Substitutions at the interface of a minibinder with a MarR family regulator

A helical surface rich in alanine and proline gives a binder few large side chains to grip, and the charged groups among them are costly to remove from water unless they find new partners. This was the problem posed by a site on a MarR family winged helix-turn-helix transcriptional regulator from Novosphingobium. All complexes were modeled, and the binding outcomes drawn from them are predictions, not measurements.

Target sequence: MHQRLCVCTTMRRATRALTRAYDEALAPFGITVQQFAILRDIQRAGTIPLPRLAEGLVMDRTSLYRALPPLEREGLLVLESPSPRSRTATLTPAGQQRVQDANPAWEALQTRILGAMQPGEWDQMQSSADRLATQLSSGTL

Starting binder sequence: SQLSRYFQSFTAEYVEMMQGDPSDDALKILMDILKLLAEAIEKEKKKLSSSGSSSEEQRARSSEYDRMRNNIENMIARLKAKLERQKAKNQ

The predicted pose of the binder on its target:
């Protein structure tokens, strides 16, 4: 019988395993799962302000702002400042193509992971995690 | 295109190999298939360049072929590294 781990350790272990698996699947395309998620969310939005991008990715802004310059240097996106206090991100054609090329690998892993679960199991896990996050954020636990 | 469909299908096989516990032979077979796909892509690319100066559509298709070949070579390299790790553990 597994020794029970604390809630935080249990979630961290699952997150690290998922991140490693997605990074391996995406590695032939030269991006991590974090980079893929950043590029994909920009692609879906078109041009997006950085605070909105951070919110959608559930990333703190400092982490996002550190992650964007390498992607711009590689020519996958452009950062613009339409005003001194407003920055936006837009994919280049190369960035759009990188998402398209990598997407089948991402989809294949999604299918494999979800296929390993019982029917409805992921939906229940997602609902439970969302409810926990909301309750902790609102202080209603 | 047919080459793009093969590329997507074998990308899924790559994911299976990297996440699972394949035999050494299964890894070698996928690497060989990917090498053949890369050769087929190069052959199709040469047909484009043999038609001389290209249209914008022909340039886009040539770039697509270059990207597919590059991604295939990266998959082969990672499959090879996995095979070498498996061989080392079995020694």

The 91-residue binder engaged the site with two helices. On helix 1, Phe7, Gln8, Thr11 and Val15 together covered target Phe29, Pro104, Ala105, Ala108 and Leu109, followed along the interface by binder Tyr14, Glu16 and Gln19. On helix 3, Arg67 reached target Gln97 and Asp101, while binder Asn71, Asn74, Met75 and Arg78 lay around target Ala27, Pro28 and Phe29. Each variant was made from, and compared with, the best binder up to that point, called the parent sequence.

Glu16→Tyr/Arg67→Tyr/Asn74→Leu was predicted to bind far more weakly. It removed the salt bridges to target Arg112 and Asp101 and the amide that had hydrogen-bonded to the backbone of target Pro28. No reliable binding geometry emerged, and the three effects could not be separated.

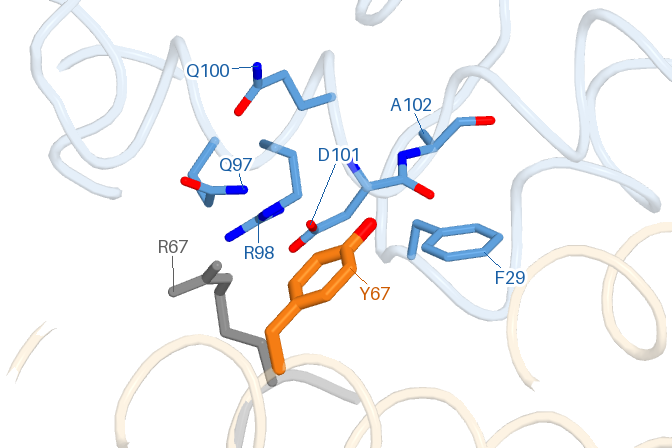
Arg67→Tyr overlaid on the parent pose near target Gln97 and Asp101, with the old side chain gray, the new one orange and target residues blue. Throughout, dashed lines are the polar contacts of just the one model drawn; the text follows the consensus of the predictions, so the two can differ.

Ala12→Gly/Glu16→Val, both on helix 1, was expected to reduce affinity. Position 12 only grazed target Ala108 before and after, whereas valine traded the salt bridge with target Arg112 for a marginal contact. Glycine and valine also favor helices less than the residues they replaced, which may have contributed.

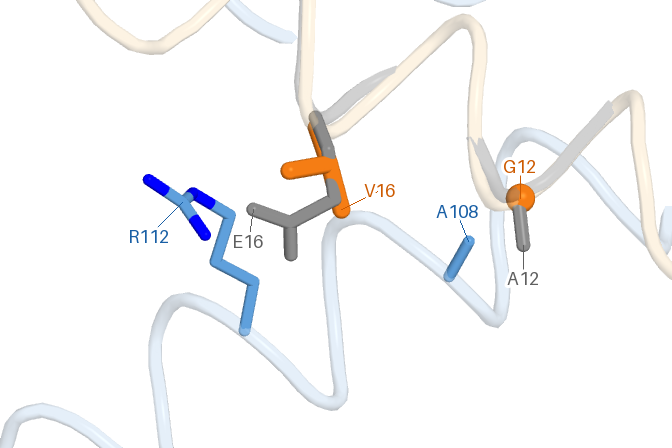
Glu16→Val and Ala12→Gly beside target Ala108 and Arg112.

Tyr14→Leu/Asn74→Ile was computed to be strongly unfavorable. The tyrosine had rested on target Ala25 and Pro28 and hydrogen-bonded to the backbone of target Glu24. Aliphatic side chains could form neither that bond nor the asparagine's bond to target Pro28, and the variant could not be placed with confidence.

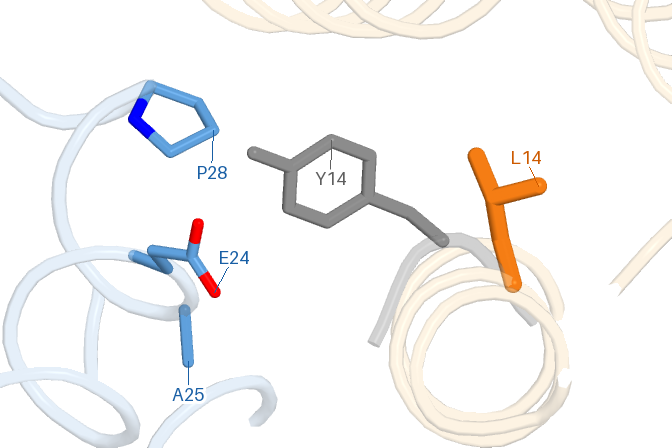
Tyr14→Leu overlaid on the parent pose, with target Glu24, Ala25 and Pro28.

Gln19→Tyr/Arg67→His/Arg78→Trp was predicted to bind worse. Tyr19 exchanged a hydrogen bond to target Glu24 for backbone bonds with target Ala21, Ala25 and Arg112, and binder Trp78 kept the packing on target Ala27 and Pro28. However, binder His67 lacked the salt bridge to target Asp101, and binder Tyr14 and Met75 lost contacts. These mixed changes did not identify a cause.

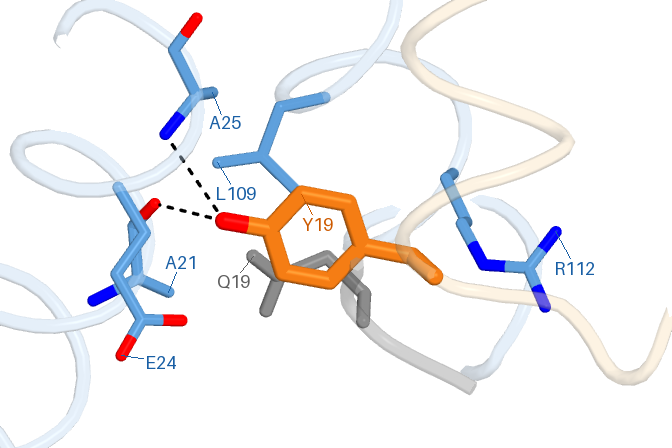
Gln19→Tyr among target Ala21, Glu24, Ala25, Leu109 and Arg112.

A large reduction in affinity was expected for Tyr14→Leu/Arg67→Leu/Arg78→Val. Smaller aliphatic groups replaced the ring and the long side chain that had flanked target Pro28, and the charge facing target Asp101 was removed. The model was too uncertain to show new contacts.

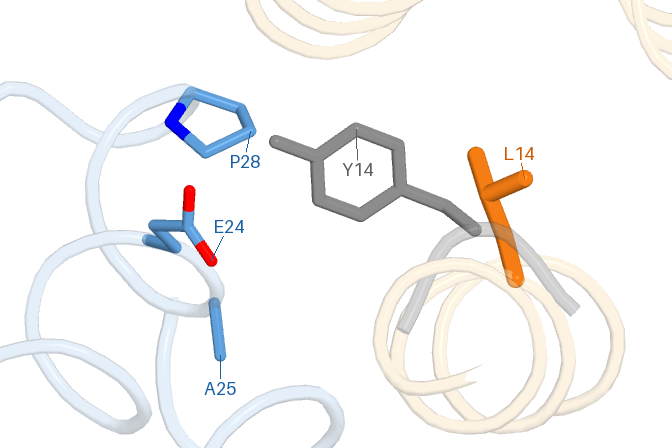
Tyr14→Leu superimposed on the parent pose beside target Glu24, Ala25 and Pro28.

Gly20→Tyr/Arg67→Tyr was predicted to be severely damaging. The loop glycine had only brushed target Arg112, while the arginine had paired with target Asp101. A bulky ring may have been hard to accommodate at either position, but no dependable pose was available to test this.

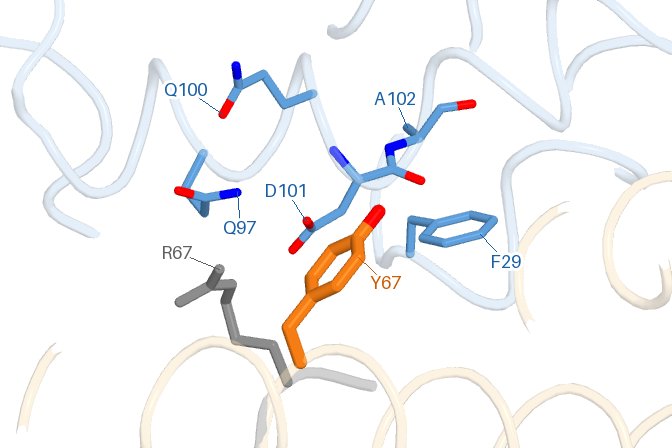
Arg67→Tyr superimposed on the parent pose near target Phe29, Gln97 and Asp101.

For Arg67→Gln/Asn71→Asp, the prediction was much weaker binding. Binder Asn71 had rested on target Phe29, and the variant had no well-defined pose. Removing a positive charge and adding a negative one near target Asp101 plausibly made helix 3 a poorer electrostatic match.

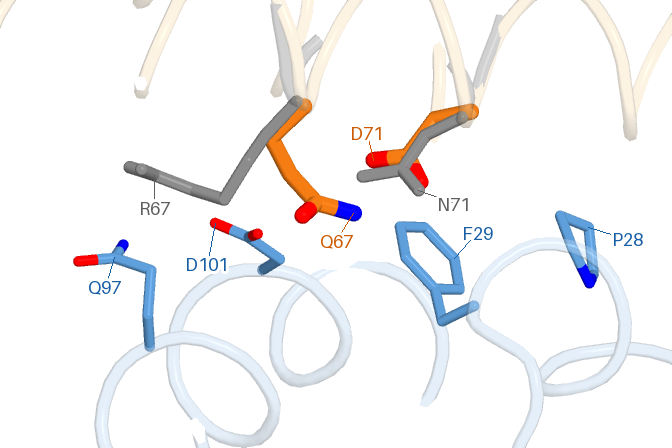
Arg67→Gln and Asn71→Asp overlaid on the parent pose, with target Phe29, Gln97 and Asp101.

Tyr14→Val/Asn71→Val was computed to be highly unfavorable. Valine probably could not span target Glu24, Ala25 and Pro28 as tyrosine had, and its branching may have suited neither helix. The new contacts, including any between position 71 and target Phe29, remained unresolved.

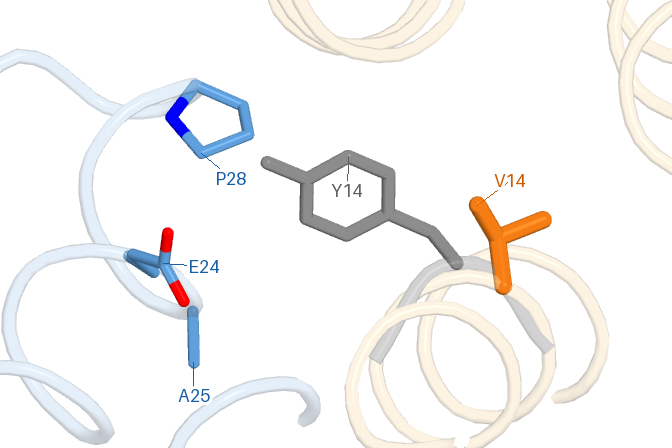
Tyr14→Val overlaid on the parent pose near target Glu24, Ala25 and Pro28.

Gln8→Trp/Tyr14→Phe was predicted to bind far worse. Phenylalanine kept the ring but lacked a hydroxyl for the backbone of target Glu24, and tryptophan added bulk where glutamine had met target Pro104. Without a credible pose, either change could have been responsible.

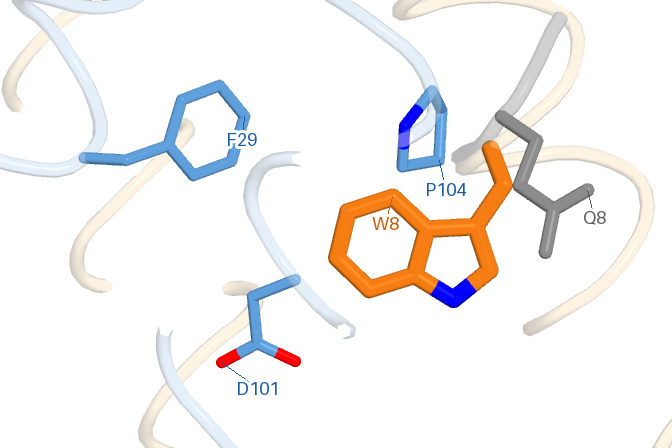
Gln8→Trp overlaid on the parent pose, with target Phe29, Asp101 and Pro104.

Met75→Ser/Arg78→Leu was expected to reduce affinity sharply. The two long side chains had together covered target Ala27, Pro28 and Phe29. Shortening them may have uncovered this nonpolar patch, although the variant's placement was uncertain.

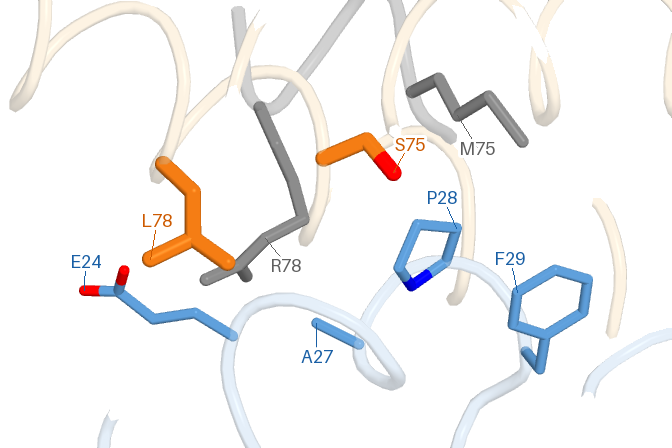
Arg78→Leu and Met75→Ser with target Ala27, Pro28 and Phe29.

The prediction for Thr11→Trp/Glu16→Trp was that it would be very damaging. The threonine had fitted among target Phe29, Pro104 and Ala105, where an indole probably lacked room, and the charge opposite target Arg112 was also removed. No convincing complex resulted, and the starting binder remained the parent sequence.

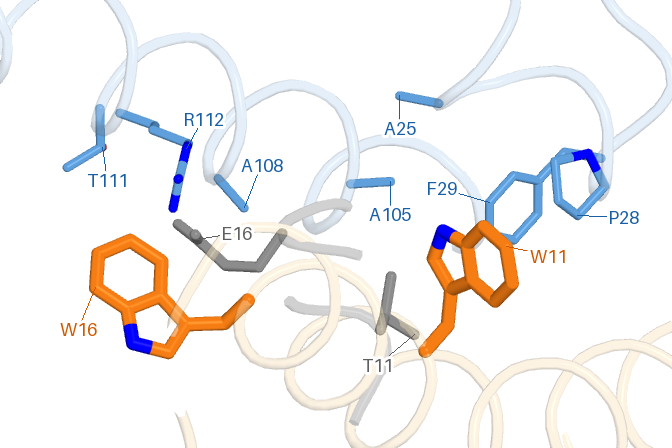
Thr11→Trp and Glu16→Trp with target Phe29, Ala105, Ala108 and Arg112.

Gln19→Phe/Glu64→Asp was predicted to bind more tightly and became the parent sequence. Phe19 retained the packing on target Ala21, Leu109 and Arg112, gave up the hydrogen bond to target Glu24 while packing on that residue and Ala25, and gained a backbone hydrogen bond with target Arg112. Elsewhere, binder Asn71 bonded to target Asp101, binder Tyr14 left target Glu24 and Ala25, and binder Met75 left target Phe29. Position 64 had no persistent contact in either form, so the ring's fit to a largely nonpolar patch was the likelier explanation, although it was not tested alone.

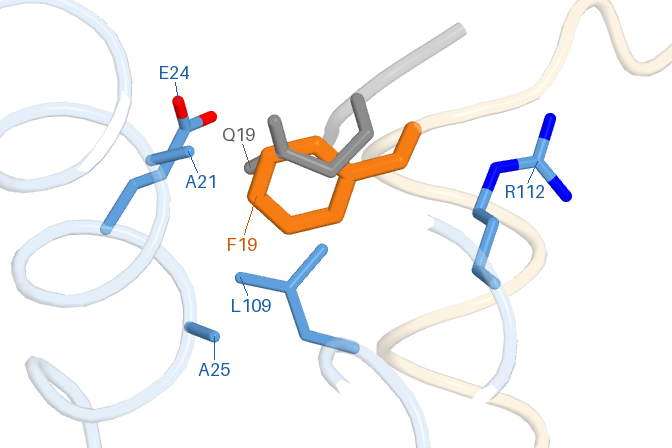
Gln19→Phe among target Ala21, Glu24, Ala25, Leu109 and Arg112.

Met68→Gln/Asn71→Ala, on helix 3, was expected to enhance affinity and was carried forward. Whereas the methionine had made no lasting contact, Gln68 packed against and hydrogen-bonded to target Asp101. Binder Ala71 gave up its predecessor's bond to that aspartate but stayed on target Phe29, where binder Met75 rejoined it. Binder Asp64 now met target Gln97, and binder Arg67 left target Gln97 and Asp101 and lay near the like-charged target Arg98. The pair appeared to divide the polar and nonpolar roles more effectively.

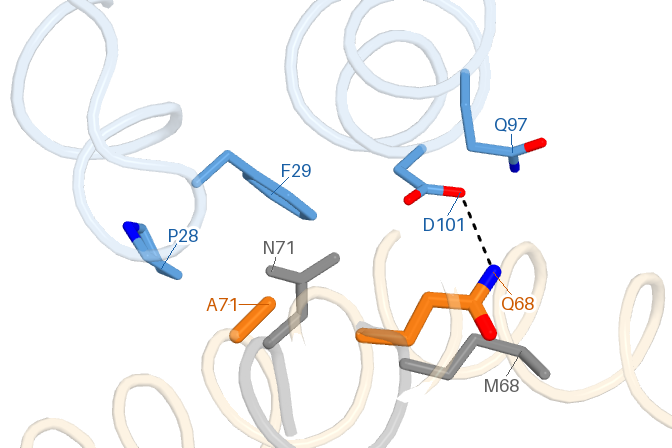
Asn71→Ala and Met68→Gln with target Pro28, Phe29, Gln97 and Asp101.

Phe19→Met/Ser50→Ala/Gln68→Lys was computed to be unfavorable. Methionine kept most of the ring's neighbors, touching target Glu24 instead of Ala25, and position 50 on helix 2 stayed out of contact. Despite its complementary charge, Lys68 scarcely reached target Asp101. Loss of the glutamine's hydrogen bond, of the ring, or of both may have outweighed a restored bond from binder Tyr14 to the target Glu24 backbone.

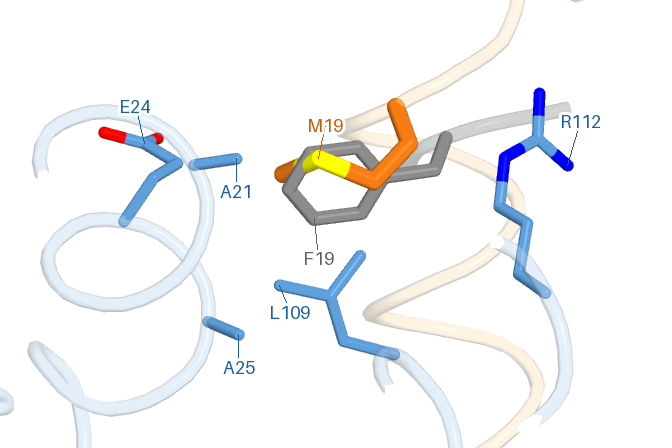
Phe19→Met among target Ala21, Glu24, Ala25, Leu109 and Arg112.

Much weaker binding was predicted for Gln8→Ala/Ala12→Asn/Met75→Ile. Ala8 no longer packed on target Pro104, binder Asn12 remained peripheral, and binder Ile75 lay on target Glu24 instead of Pro28 and Phe29. The binder shifted, and its Gln68 lost hold of target Asp101, suggesting that the original packing had helped to position the helices.

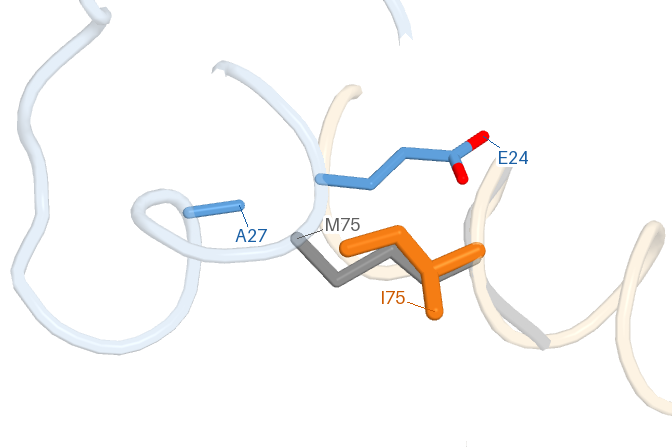
Met75→Ile near target Glu24 and Ala27, with the parent binder overlaid on the new pose.

Phe7→Lys/Phe19→Leu/Asp64→Ser was predicted to be strongly damaging. The binder adopted a different pose, with its Ser64 contacting target Glu74 instead of Gln97. Binder Lys7 still touched target Phe29 and bonded to the target Pro28 backbone, but binder Leu19 retained only target Arg112. The loss of one or both aromatic rings may have unseated helix 1.

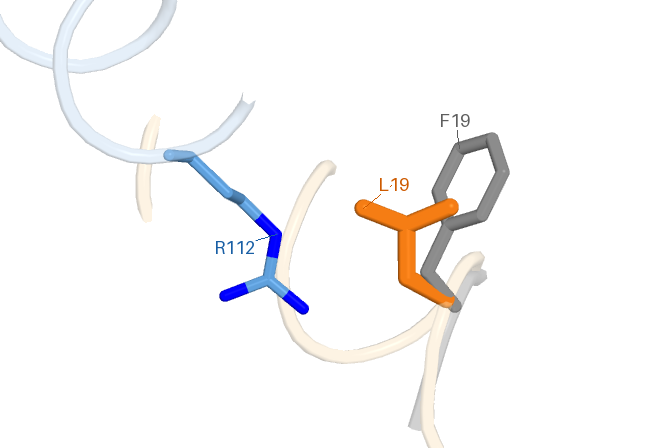
Phe19→Leu beside target Arg112, with the parent binder overlaid on the new pose.

Gln8→Ser/Glu16→Asp/Asn74→Arg was predicted to be tolerated, with essentially no change, and was not carried forward. Each replacement preserved its predecessor's role: serine packed on target Pro104, aspartate formed the salt bridge with target Arg112, and arginine kept both the packing and the backbone hydrogen bond at target Pro28.

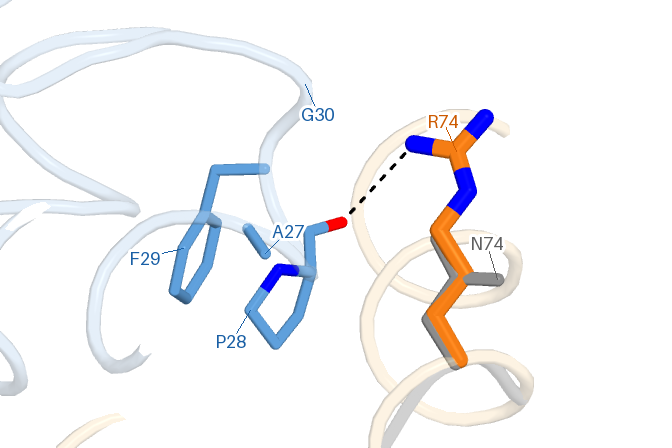
Asn74→Arg beside target Ala27, Pro28, Phe29 and Gly30.

Glu16→Gln/Phe19→His was expected to reduce affinity greatly. Gln16 replaced the salt bridge with hydrogen bonds to target Arg112 and the backbone of target Ala108. Binder His19 held target Leu109 and Arg112 but lost target Ala21 and Ala25, the latter now touched by binder Val15. The smaller, more polar ring probably suited this patch less well, though its effect was not isolated.

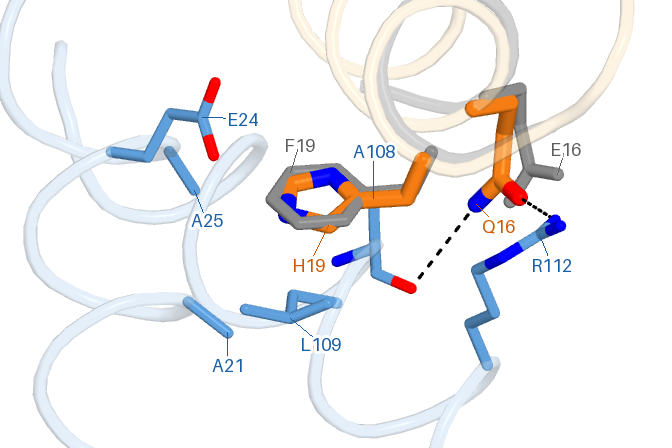
Phe19→His and Glu16→Gln with target Ala21, Ala25, Ala108, Leu109 and Arg112.

Glu16→Asn/Arg67→Asn/Asn74→Arg was predicted to be advantageous and was adopted. Asn16 lost the salt bridge and only skimmed target Ala108 and Arg112. Binder Arg74 packed on target Pro28 without the earlier hydrogen bond, and binder Ala71 also reached that proline. Binder Asn67 made no persistent contact, but its introduction removed the positive charge near target Arg98. Relief of that repulsion was a plausible source of the gain, which the other contacts did little to explain.

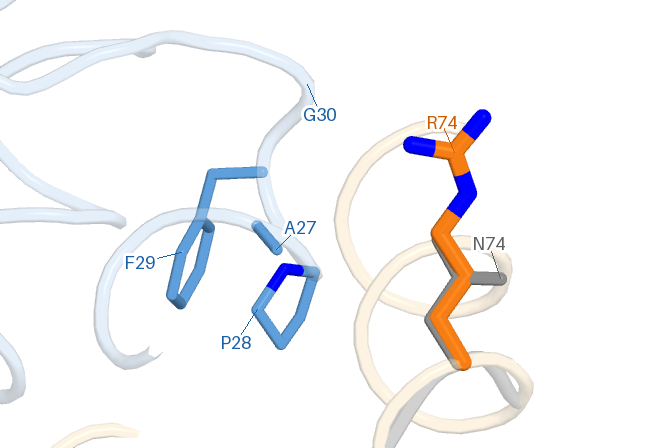
Asn74→Arg with target Ala27, Pro28, Phe29 and Gly30.

This last variant was the best overall and was predicted to bind far better than the starting binder. It carried Glu16→Asn/Gln19→Phe/Glu64→Asp/Arg67→Asn/Met68→Gln/Asn71→Ala/Asn74→Arg.

Final binder sequence: SQLSRYFQSFTAEYVNMMFGDPSDDALKILMDILKLLAEAIEKEKKKLSSSGSSSEEQRARSSDYDNQRNAIERMIARLKAKLERQKAKNQ

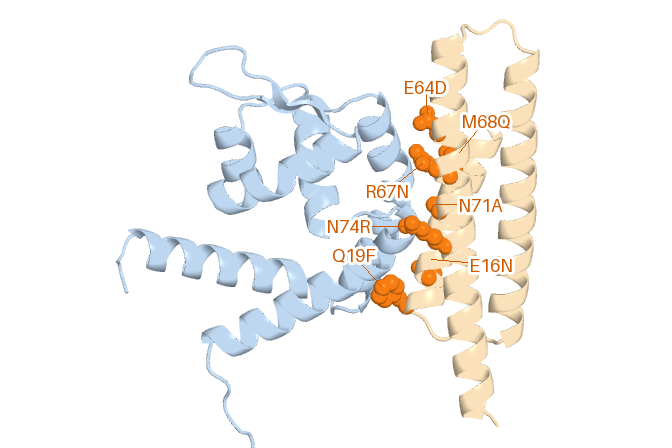
The final complex, with the target pale blue, the binder pale orange and side chains that differ from the start as orange spheres.

The predictions favored broad coverage of the target's nonpolar surface, although substitutions always came in groups and the preferences at single positions were therefore inferred. On binder helix 1, they favored phenylalanine at 19, spanning target Ala21, Ala25, Leu109 and Arg112, with compact Thr11 and Val15 against target Ala105 and its neighbors. Aromatic binder residues Phe7 and Tyr14 covered target Phe29 and Pro28. On helix 3, they favored a neutral hydrogen-bond donor, Gln68, facing target Asp101, with small Ala71 and flexible Met75 over target Pro28 and Phe29. Binder position 8 accepted glutamine or serine, position 74 accepted asparagine or arginine, and neither starting salt bridge was indispensable.

The predictions disfavored variants that replaced binder Tyr14 or Met75, exchanged Phe19 for methionine, leucine or histidine, or put tryptophan at 8 or 11 or tyrosine at 67. They also suggested avoiding a negative charge near target Asp101 and a positive one beside target Arg98.